# Tuning a nanobody against a PH domain-containing protein

The target is a PH domain-containing protein, and the sequence used here may be just one domain of it. The binding site is mostly helical, with a short stretch of loop, and mixes aromatic side chains with charged ones.

Target sequence: MERLLSHSITPTDKPEWLLKLQRAINQGYSLRGIENSEKGWRELKDFVDWFIYKLYDRRDIMVRSRITSCLMVEDGQTQLLIKRNGKLIQTYYISK

Starting nanobody: QVQLVESGGGMVQPGGSLRLSCAASGFTFDNFPDSWVRRAPGKGPEWVSTILDRFGFIDYADSVKGRFTISRDNAKNTLYLQMNSLKPEDTALYYCAKQRLSQPTEYQYWGQGTQVTVSS

Modelled complex:
């Protein structure tokens, strides 16, 4: 059974915006799932990028904290990565 | 044909309430309006609220949090904004819109707007 999982790379407490984003992704997955396909992962990435943009637009984070996302496919598994200043802080993936 | 009609604006005193409606037709599920944006006199557009059913996600600008509630009625193809505890600063032309998630400074379309005036 496939499940959407999240994994934090940092050992410190997550910032509130990251917890809010994680709750939204988990809720969206619970409601409708995330199709494990190019389209499904692009839809998730688009939402995450919009969410990050809104953080800057609302000044919830400072411009010098560069938050980015990217999709990575490794060994047939797709992950959505979130980085802060080039360092990985969070991943999302579907487990089998 | 796509049609988008905002309504429910008017004049109210501070502390009053209004409910804005955005009637939409000719839209597919993925293209349905999801956002409220306002333009105050002499100012550029200001994002107010967004509802993304796909992610069960609702968010608000800090200036309206706790006072405004966005909702959607899929049976009526209508987007709502319930505005409570209105302040003079809320005076603006209010538009419903579809947020372009992949280009977040853009909206795919908007209506003509409905005027909200809050005078003390």
């Amino acid at each position: 059974m496939e499940r959407l999982l999240s994994h934090s790379i940092t050992p410190t407490d997550k910032p509130e915006w990251l917890l809010k984003l994680q709750r939204a992704i988990n809720q969206g997955y619970s409601l409708r799932g995330i199709e494990n396909s190019e389209k499904g992962w692009r839809e998730l990435k688009d939402f995450v990028d919009w969410f990050i943009y809104k953080l800057y637009d609302r000044r919830d984070i400072m411009v010098r904290s560069r938050i980015t996302s990217c999709l990575m496919v490794e060994d047939g598994q797709t992950q959505l990565l979130i980085k802060r200043n080039g360092k990985l802080i969070q991943t999302y993936y579907i487990s089998k | 044909q796509v049609q988008l009609v905002e309504s429910g604006g008017g004049m109210v005193q501070p502390g009053g309430s209004l409910r804005l409606s955005c009637a939409a037709s000719g839209f597919t599920f993925d293209n349905f309006p999801d956002s409220w944006v306002r333009r105050a006199p002499g100012k550029g557009p200001e994002w107010v609220s967004t509802i993304l059913d796909r992610f069960g996600f609702i968010d608000y600008a800090d200036s309206v949090k706790g006072r405004f509630t966005i909702s959607r009625d899929n049976a009526k193809n209508t987007l709502y904004l319930q505005m409570n505890s209105l302040k003079p600063e809320d005076t603006a032309l209010y538009y419903c819109a579809k947020q372009r998630l992949s280009q977040p400074t853009e909206y795919q379309y908007w209506g003509q707007g409905t005027q909200v005036t809050v005078s003390s």

Everything said here about structures and binding comes from computational prediction, with nothing measured. Each design is compared with its parent, the best design so far. Residues belong to the nanobody unless labelled as the target's, and CDR1, CDR2 and CDR3 are its binding loops.

## F57Y and D59P

Q: How do F57Y and D59P alter recognition of the target?

A: Predicted recognition worsens sharply. In the parent's CDR2, F57 nestles among target K20, A24, F47, W50 and F51, while D59 forms salt bridges with target K20 and R58. The variant cannot be placed reliably. The added hydroxyl, the lost charge or proline's rigid backbone could each be responsible.

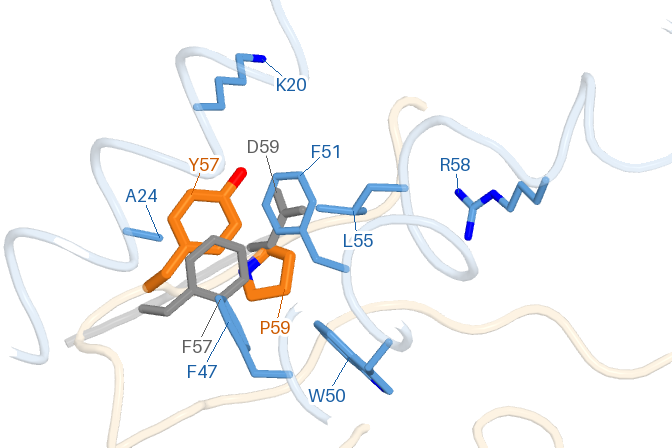
F57Y and D59P near target K20, F47 and R58, with old side chains gray, new ones orange and target residues blue. The close-ups each come from a single predicted structure, whose polar contacts are dashed; the text follows the consensus of the predictions, so the two can differ.

## L101V and S102K

Q: What is the binding outcome of L101V with S102K?

A: Predicted binding is severely impaired. In CDR3, L101 rests against target D46 and W50, and S102 only grazes target D46. The variant has no dependable bound structure, so valine's shorter reach is only a possible explanation.

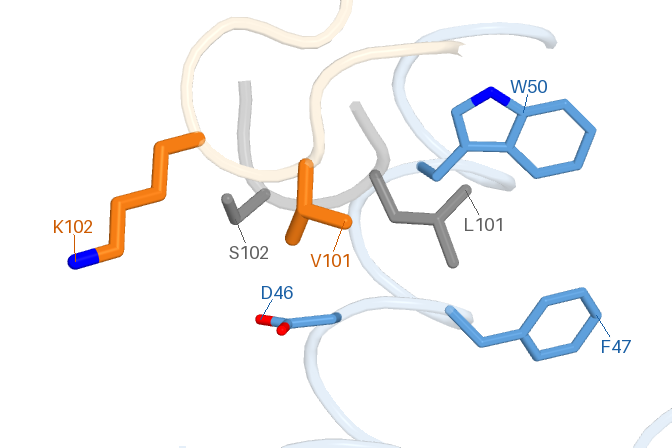
L101V and S102K overlaid on the parent's pose, beside target D46, F47 and W50.

## Q99D and P104W

Q: What should we expect of Q99D and P104W relative to the parent?

A: Binding is likely much weaker. The parent's Q99 touches and hydrogen-bonds to target W50, while P104 leans on target Y53. Shortening and charging one CDR3 side chain while greatly enlarging another yields no trustworthy complex, and their effects cannot be separated.

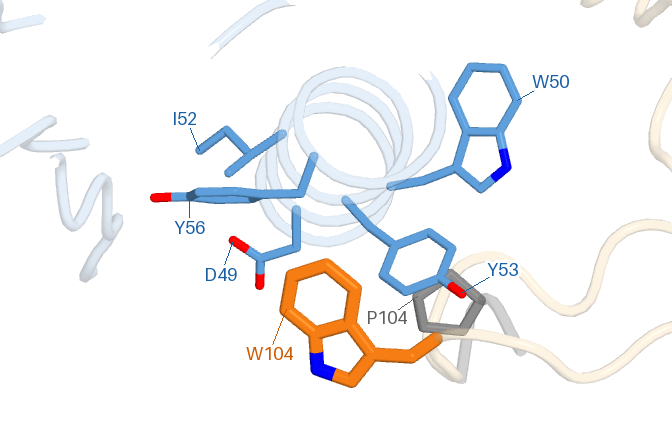
P104W overlaid on the parent's pose, near target W50, Y53 and Y56.

## D59F

Q: Is the D59F variant going to bind worse or better?

A: Far worse, the prediction says, with no convincing binding arrangement. Phenylalanine cannot replace aspartate's salt bridges to target K20 and R58, which suggests that this positive patch prefers an acid to a bulky, neutral ring.

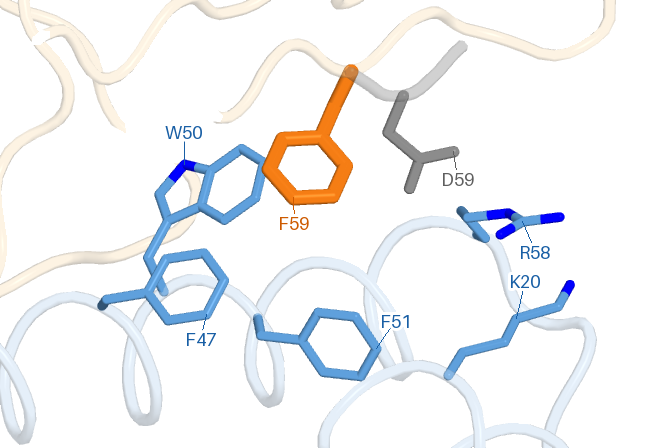
D59F beside target K20, W50 and R58.

## Q99H and L101Y

Q: Do Q99H and L101Y together enhance affinity, reduce it or leave it alone?

A: They greatly reduce predicted affinity. Both parent residues contact target W50, and the variant's position on the target is uncertain. Rigid rings may fit poorly around that tryptophan, though either mutation could be the cause.

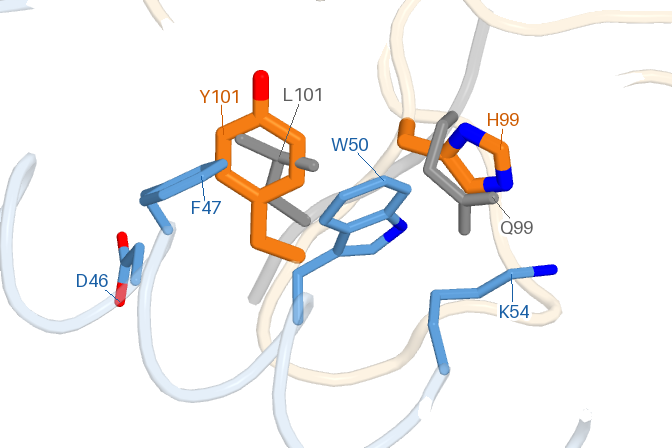
Q99H and L101Y with target D46, F47, W50 and K54.

## T50I and F55Q

Q: How does recognition change with T50I and F55Q?

A: Modelled recognition worsens. In CDR2, I50 touches target W50 as threonine does. F55 lies against target G28, L44 and F47, whereas Q55 keeps only the last of these, and touches and hydrogen-bonds to target Y29. G56 also loses its backbone hydrogen bond to target Q27. The new polar contact may not repay the lost packing.

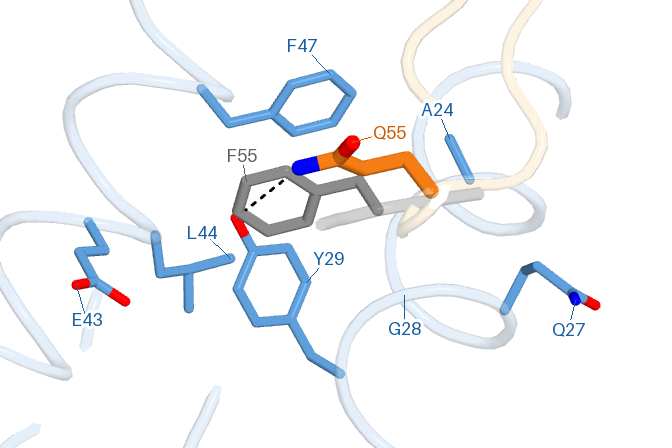
F55Q among target G28, Y29, L44 and F47.

## N31H and L52V

Q: How would you characterise binding with N31H and L52V?

A: Predicted binding improves, and this design becomes the parent. In CDR1, H31 brushes target E43, where N31 has no steady contact. V52 retains leucine's contacts with target F47 and W50. P33 and P104 now meet target W50, although Q99 stops packing against it. The smaller valine may let the loops settle around that ring, but histidine could also contribute.

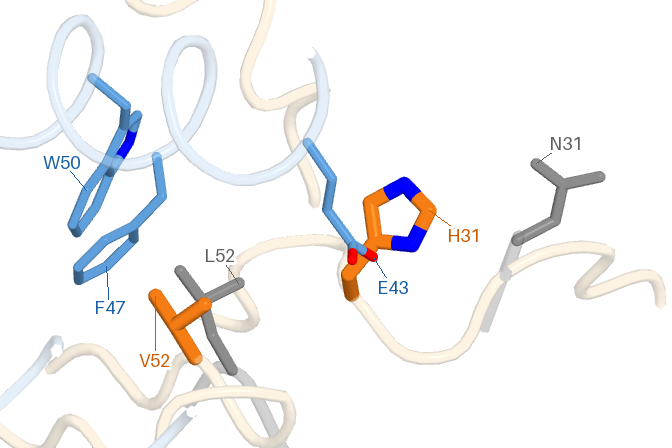
N31H and L52V with target E43, F47 and W50.

## R54P and F55S

Q: How are R54P and F55S expected to compare with the parent?

A: Binding is likely far poorer, and no reliable complex emerges. The parent's R54 pairs with target E43 and hydrogen-bonds to the backbone of target G28 and G33, while F55 covers a hydrophobic patch. Proline and serine supply neither the charge nor the aromatic surface, plausibly unmooring CDR2.

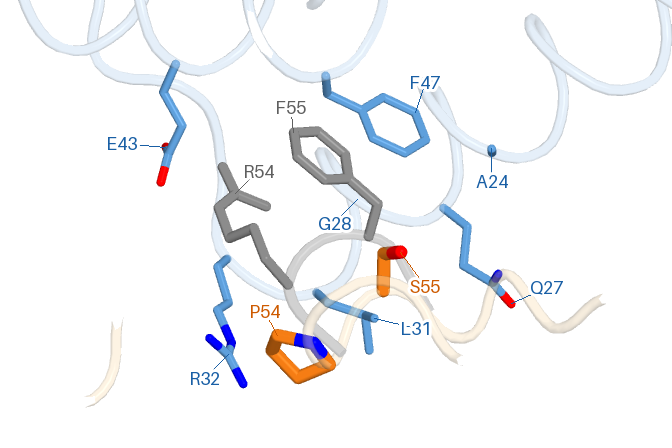
R54P and F55S overlaid on the parent's pose, near target G28, R32, E43 and F47.

## V52F and D59E

Q: Will the variant with V52F and D59E bind better or worse?

A: It is predicted to bind much worse. F52 still touches target F47 and W50, but E59 pairs only with target K20, giving up target R58. F57 loses target A24, and L101 loses target F47. Either larger side chain might push its neighbours out of position.

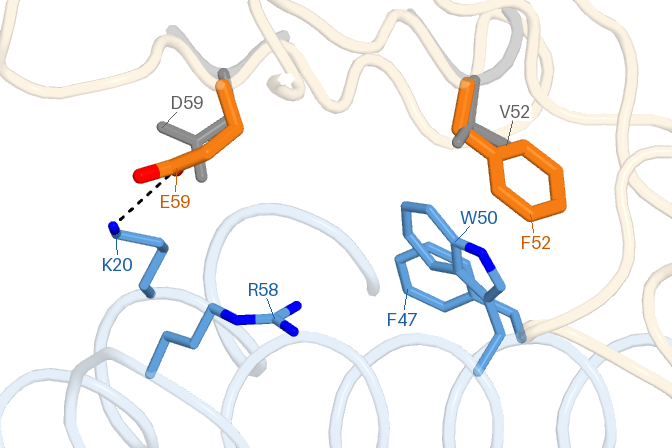
V52F and D59E with target K20, F47, W50 and R58.

## P33A and L101M

Q: Is P33A with L101M affinity-enhancing, affinity-reducing or neutral?

A: It is affinity-enhancing in the prediction, and both mutations carry forward. A33 keeps proline's contact with target W50, and M101 keeps leucine's with target D46, F47 and W50. New hydrogen bonds appear elsewhere, from T50 to target R58 and from Q99 to target K54. More flexible residues may allow a closer fit, though neither mutation is tested alone.

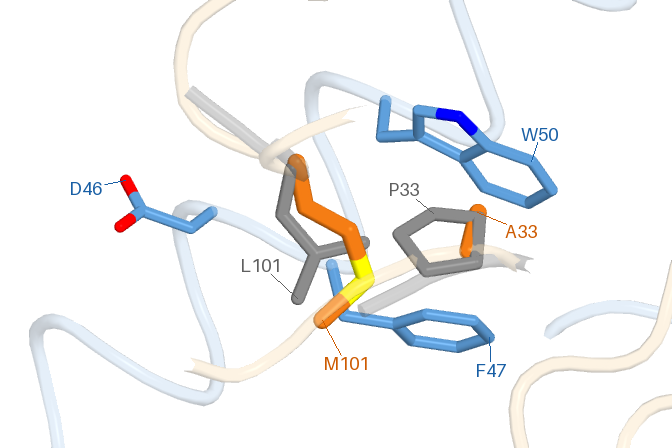
P33A and L101M beside target D46, F47 and W50.

## R54N

Q: How does R54N affect recognition?

A: Computed recognition becomes far worse. Arginine's salt bridge to target E43 and its hydrogen bonds to target G28 and G33 give way to a backbone hydrogen bond with target R32. F55 and G56 also lose their backbone bonds to target Q27. Short, neutral asparagine seems unable to hold this loop in place.

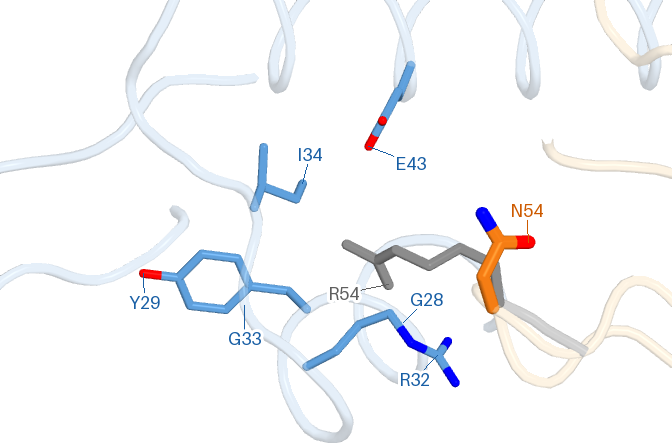
R54N near target G28, R32, G33 and E43.

## G56A

Q: What does G56A do to binding?

A: Modelled binding improves, making this the new parent. Alanine preserves glycine's backbone hydrogen bond to target Q27 and adds packing against the same residue. Its methyl group probably fills a little spare room, and may also steady CDR2.

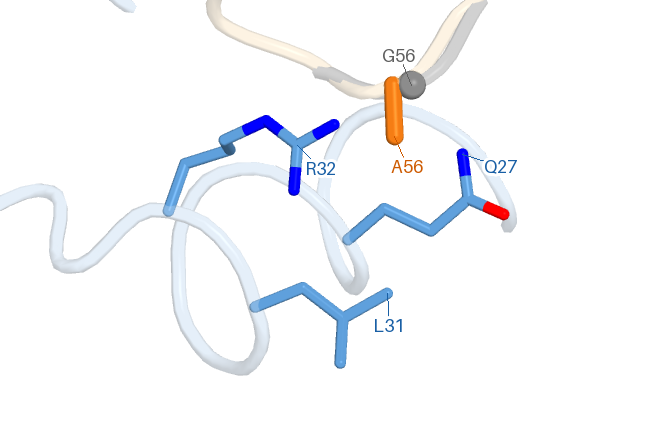
G56A beside target Q27, L31 and R32.

## R54D

Q: What is the expected outcome of R54D against the parent?

A: Binding is likely to be heavily impaired. In this parent, R54 pairs with target E43, touches target I34 and hydrogen-bonds to the backbone of target R32. D54 merely rests against that arginine, and neighbouring D53 loses its bonds to it. Together with R54N, this suggests that the position needs length and positive charge.

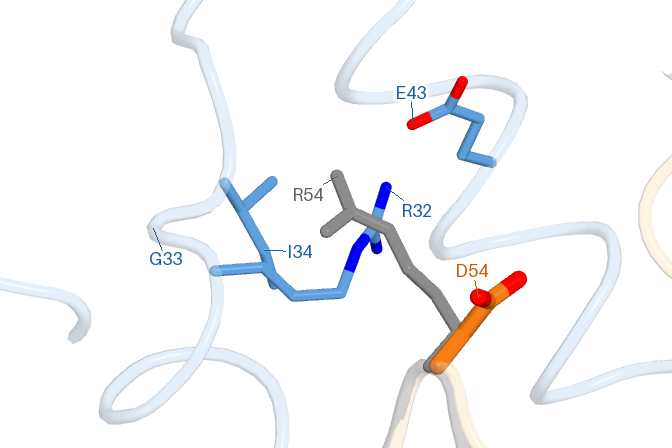
R54D with target R32, I34 and E43.

## D53E and A56G

Q: Do D53E and A56G make binding worse or better?

A: Worse, according to the prediction. D53 holds target R32 through a salt bridge and a backbone hydrogen bond, whereas E53 makes no lasting contact despite its identical charge. Returning to G56 removes the packing against target Q27. Both losses may matter.

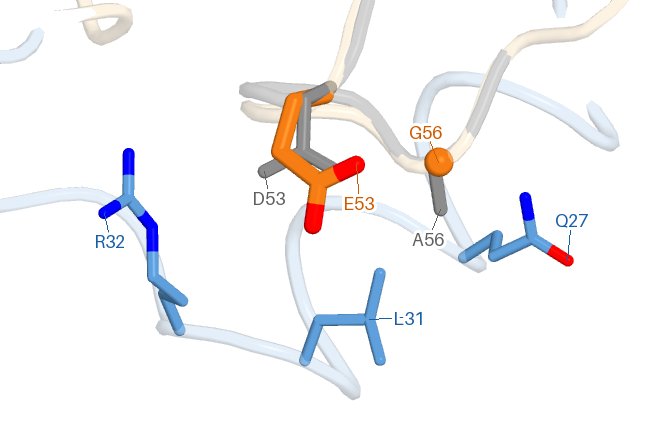
D53E and A56G near target Q27, L31 and R32.

## D59I

Q: How should we categorise the effect of D59I on affinity?

A: It reduces predicted affinity. Isoleucine only skims target W50 and R58, and the salt bridges to target K20 and R58 disappear. As with D59F, a hydrophobic side chain appears to be a poor match for these positive residues.

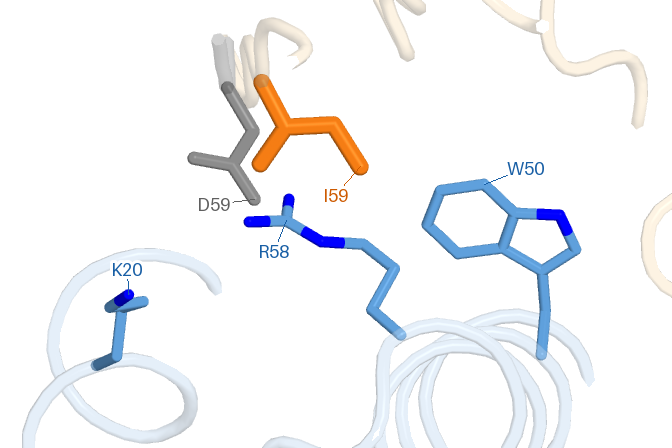
D59I beside target K20, W50 and R58.

## F55I

Q: What happens to recognition with F55I?

A: Predicted recognition deteriorates greatly. Isoleucine keeps contact with target G28, I34 and F47 and adds target A24, but loses target L44 and the backbone hydrogen bond to target Q27. Q99 also lets go of target K54. Hydrophobicity alone seems insufficient, and since glutamine also misses target L44, the ring's reach may be important.

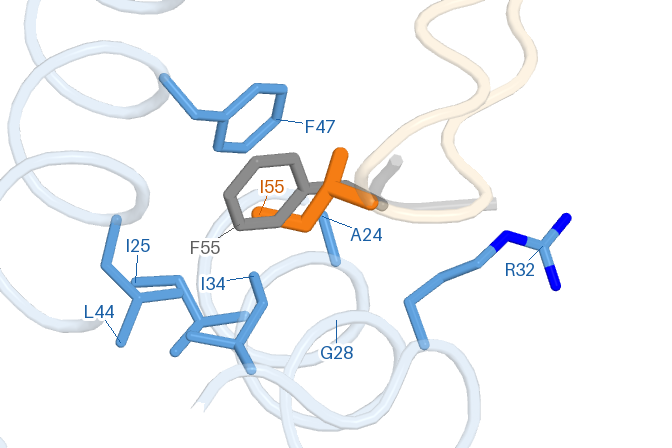
F55I among target A24, G28, I34, L44 and F47.

## F57V

Q: How does binding fare with F57V?

A: Computed binding is impaired. Phenylalanine spans target K20, A24, F47, W50 and F51, but valine reaches only target F47. A56 also loses its backbone hydrogen bond to target Q27. The smaller side chain probably leaves this aromatic patch underfilled.

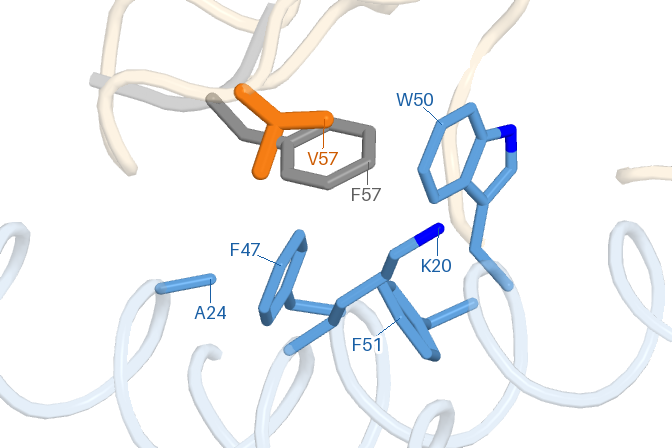
F57V with target K20, A24, F47, W50 and F51.

## D53L and T105I

Q: Where should D53L with T105I fall relative to the parent?

A: Binding is likely weaker. Leucine gives up aspartate's bonds to target R32 and finds no stable partner. In CDR3, I105 rests on target Y53 as threonine does. The contacts point toward D53L as the cause, although the pairing leaves that unproven.

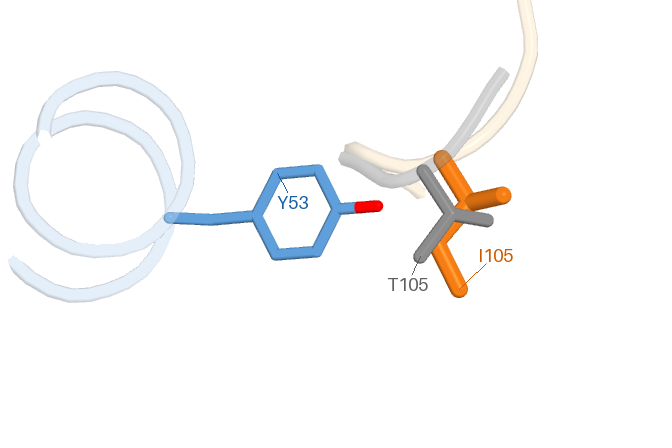
T105I beside target Y53.

## The final design

The best design is the one produced by G56A, which also carries N31H, P33A, L52V and L101M. Its predicted binding is far better than that of the starting nanobody, and its interface is modelled with confidence.

Final sequence: QVQLVESGGGMVQPGGSLRLSCAASGFTFDHFADSWVRRAPGKGPEWVSTIVDRFAFIDYADSVKGRFTISRDNAKNTLYLQMNSLKPEDTALYYCAKQRMSQPTEYQYWGQGTQVTVSS

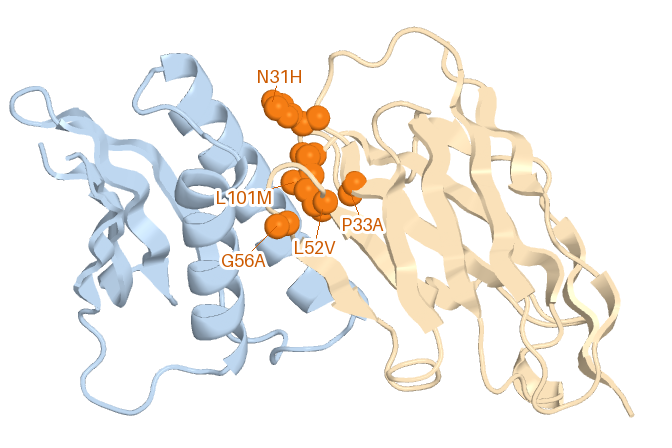
The final complex, with the target pale blue, the nanobody pale orange and side chains that differ from the start as orange spheres.

## What this target wants from a binder

The predictions favor an interface carried largely by CDR2, with phenylalanines at 55 and 57 against the hydrophobic surface around target F47. Matching charges accompany them: R54 for target E43, D59 for target K20 and R58, and probably D53 for target R32. Alanine at 56 adds a small contact with target Q27.

Around target W50, the favored side chains are compact or flexible: A33, V52, Q99 and M101. H31 hydrogen-bonds to target E43 in the final model. These preferences are less certain, because all come from paired mutations.

The predictions argue against replacing either phenylalanine with a smaller branched residue, removing the charge at 54 or 59, or crowding target W50 with new rings. Even the designs that lengthen aspartate to glutamate fare worse, each alongside another mutation, so reach and shape probably need to match as well as charge.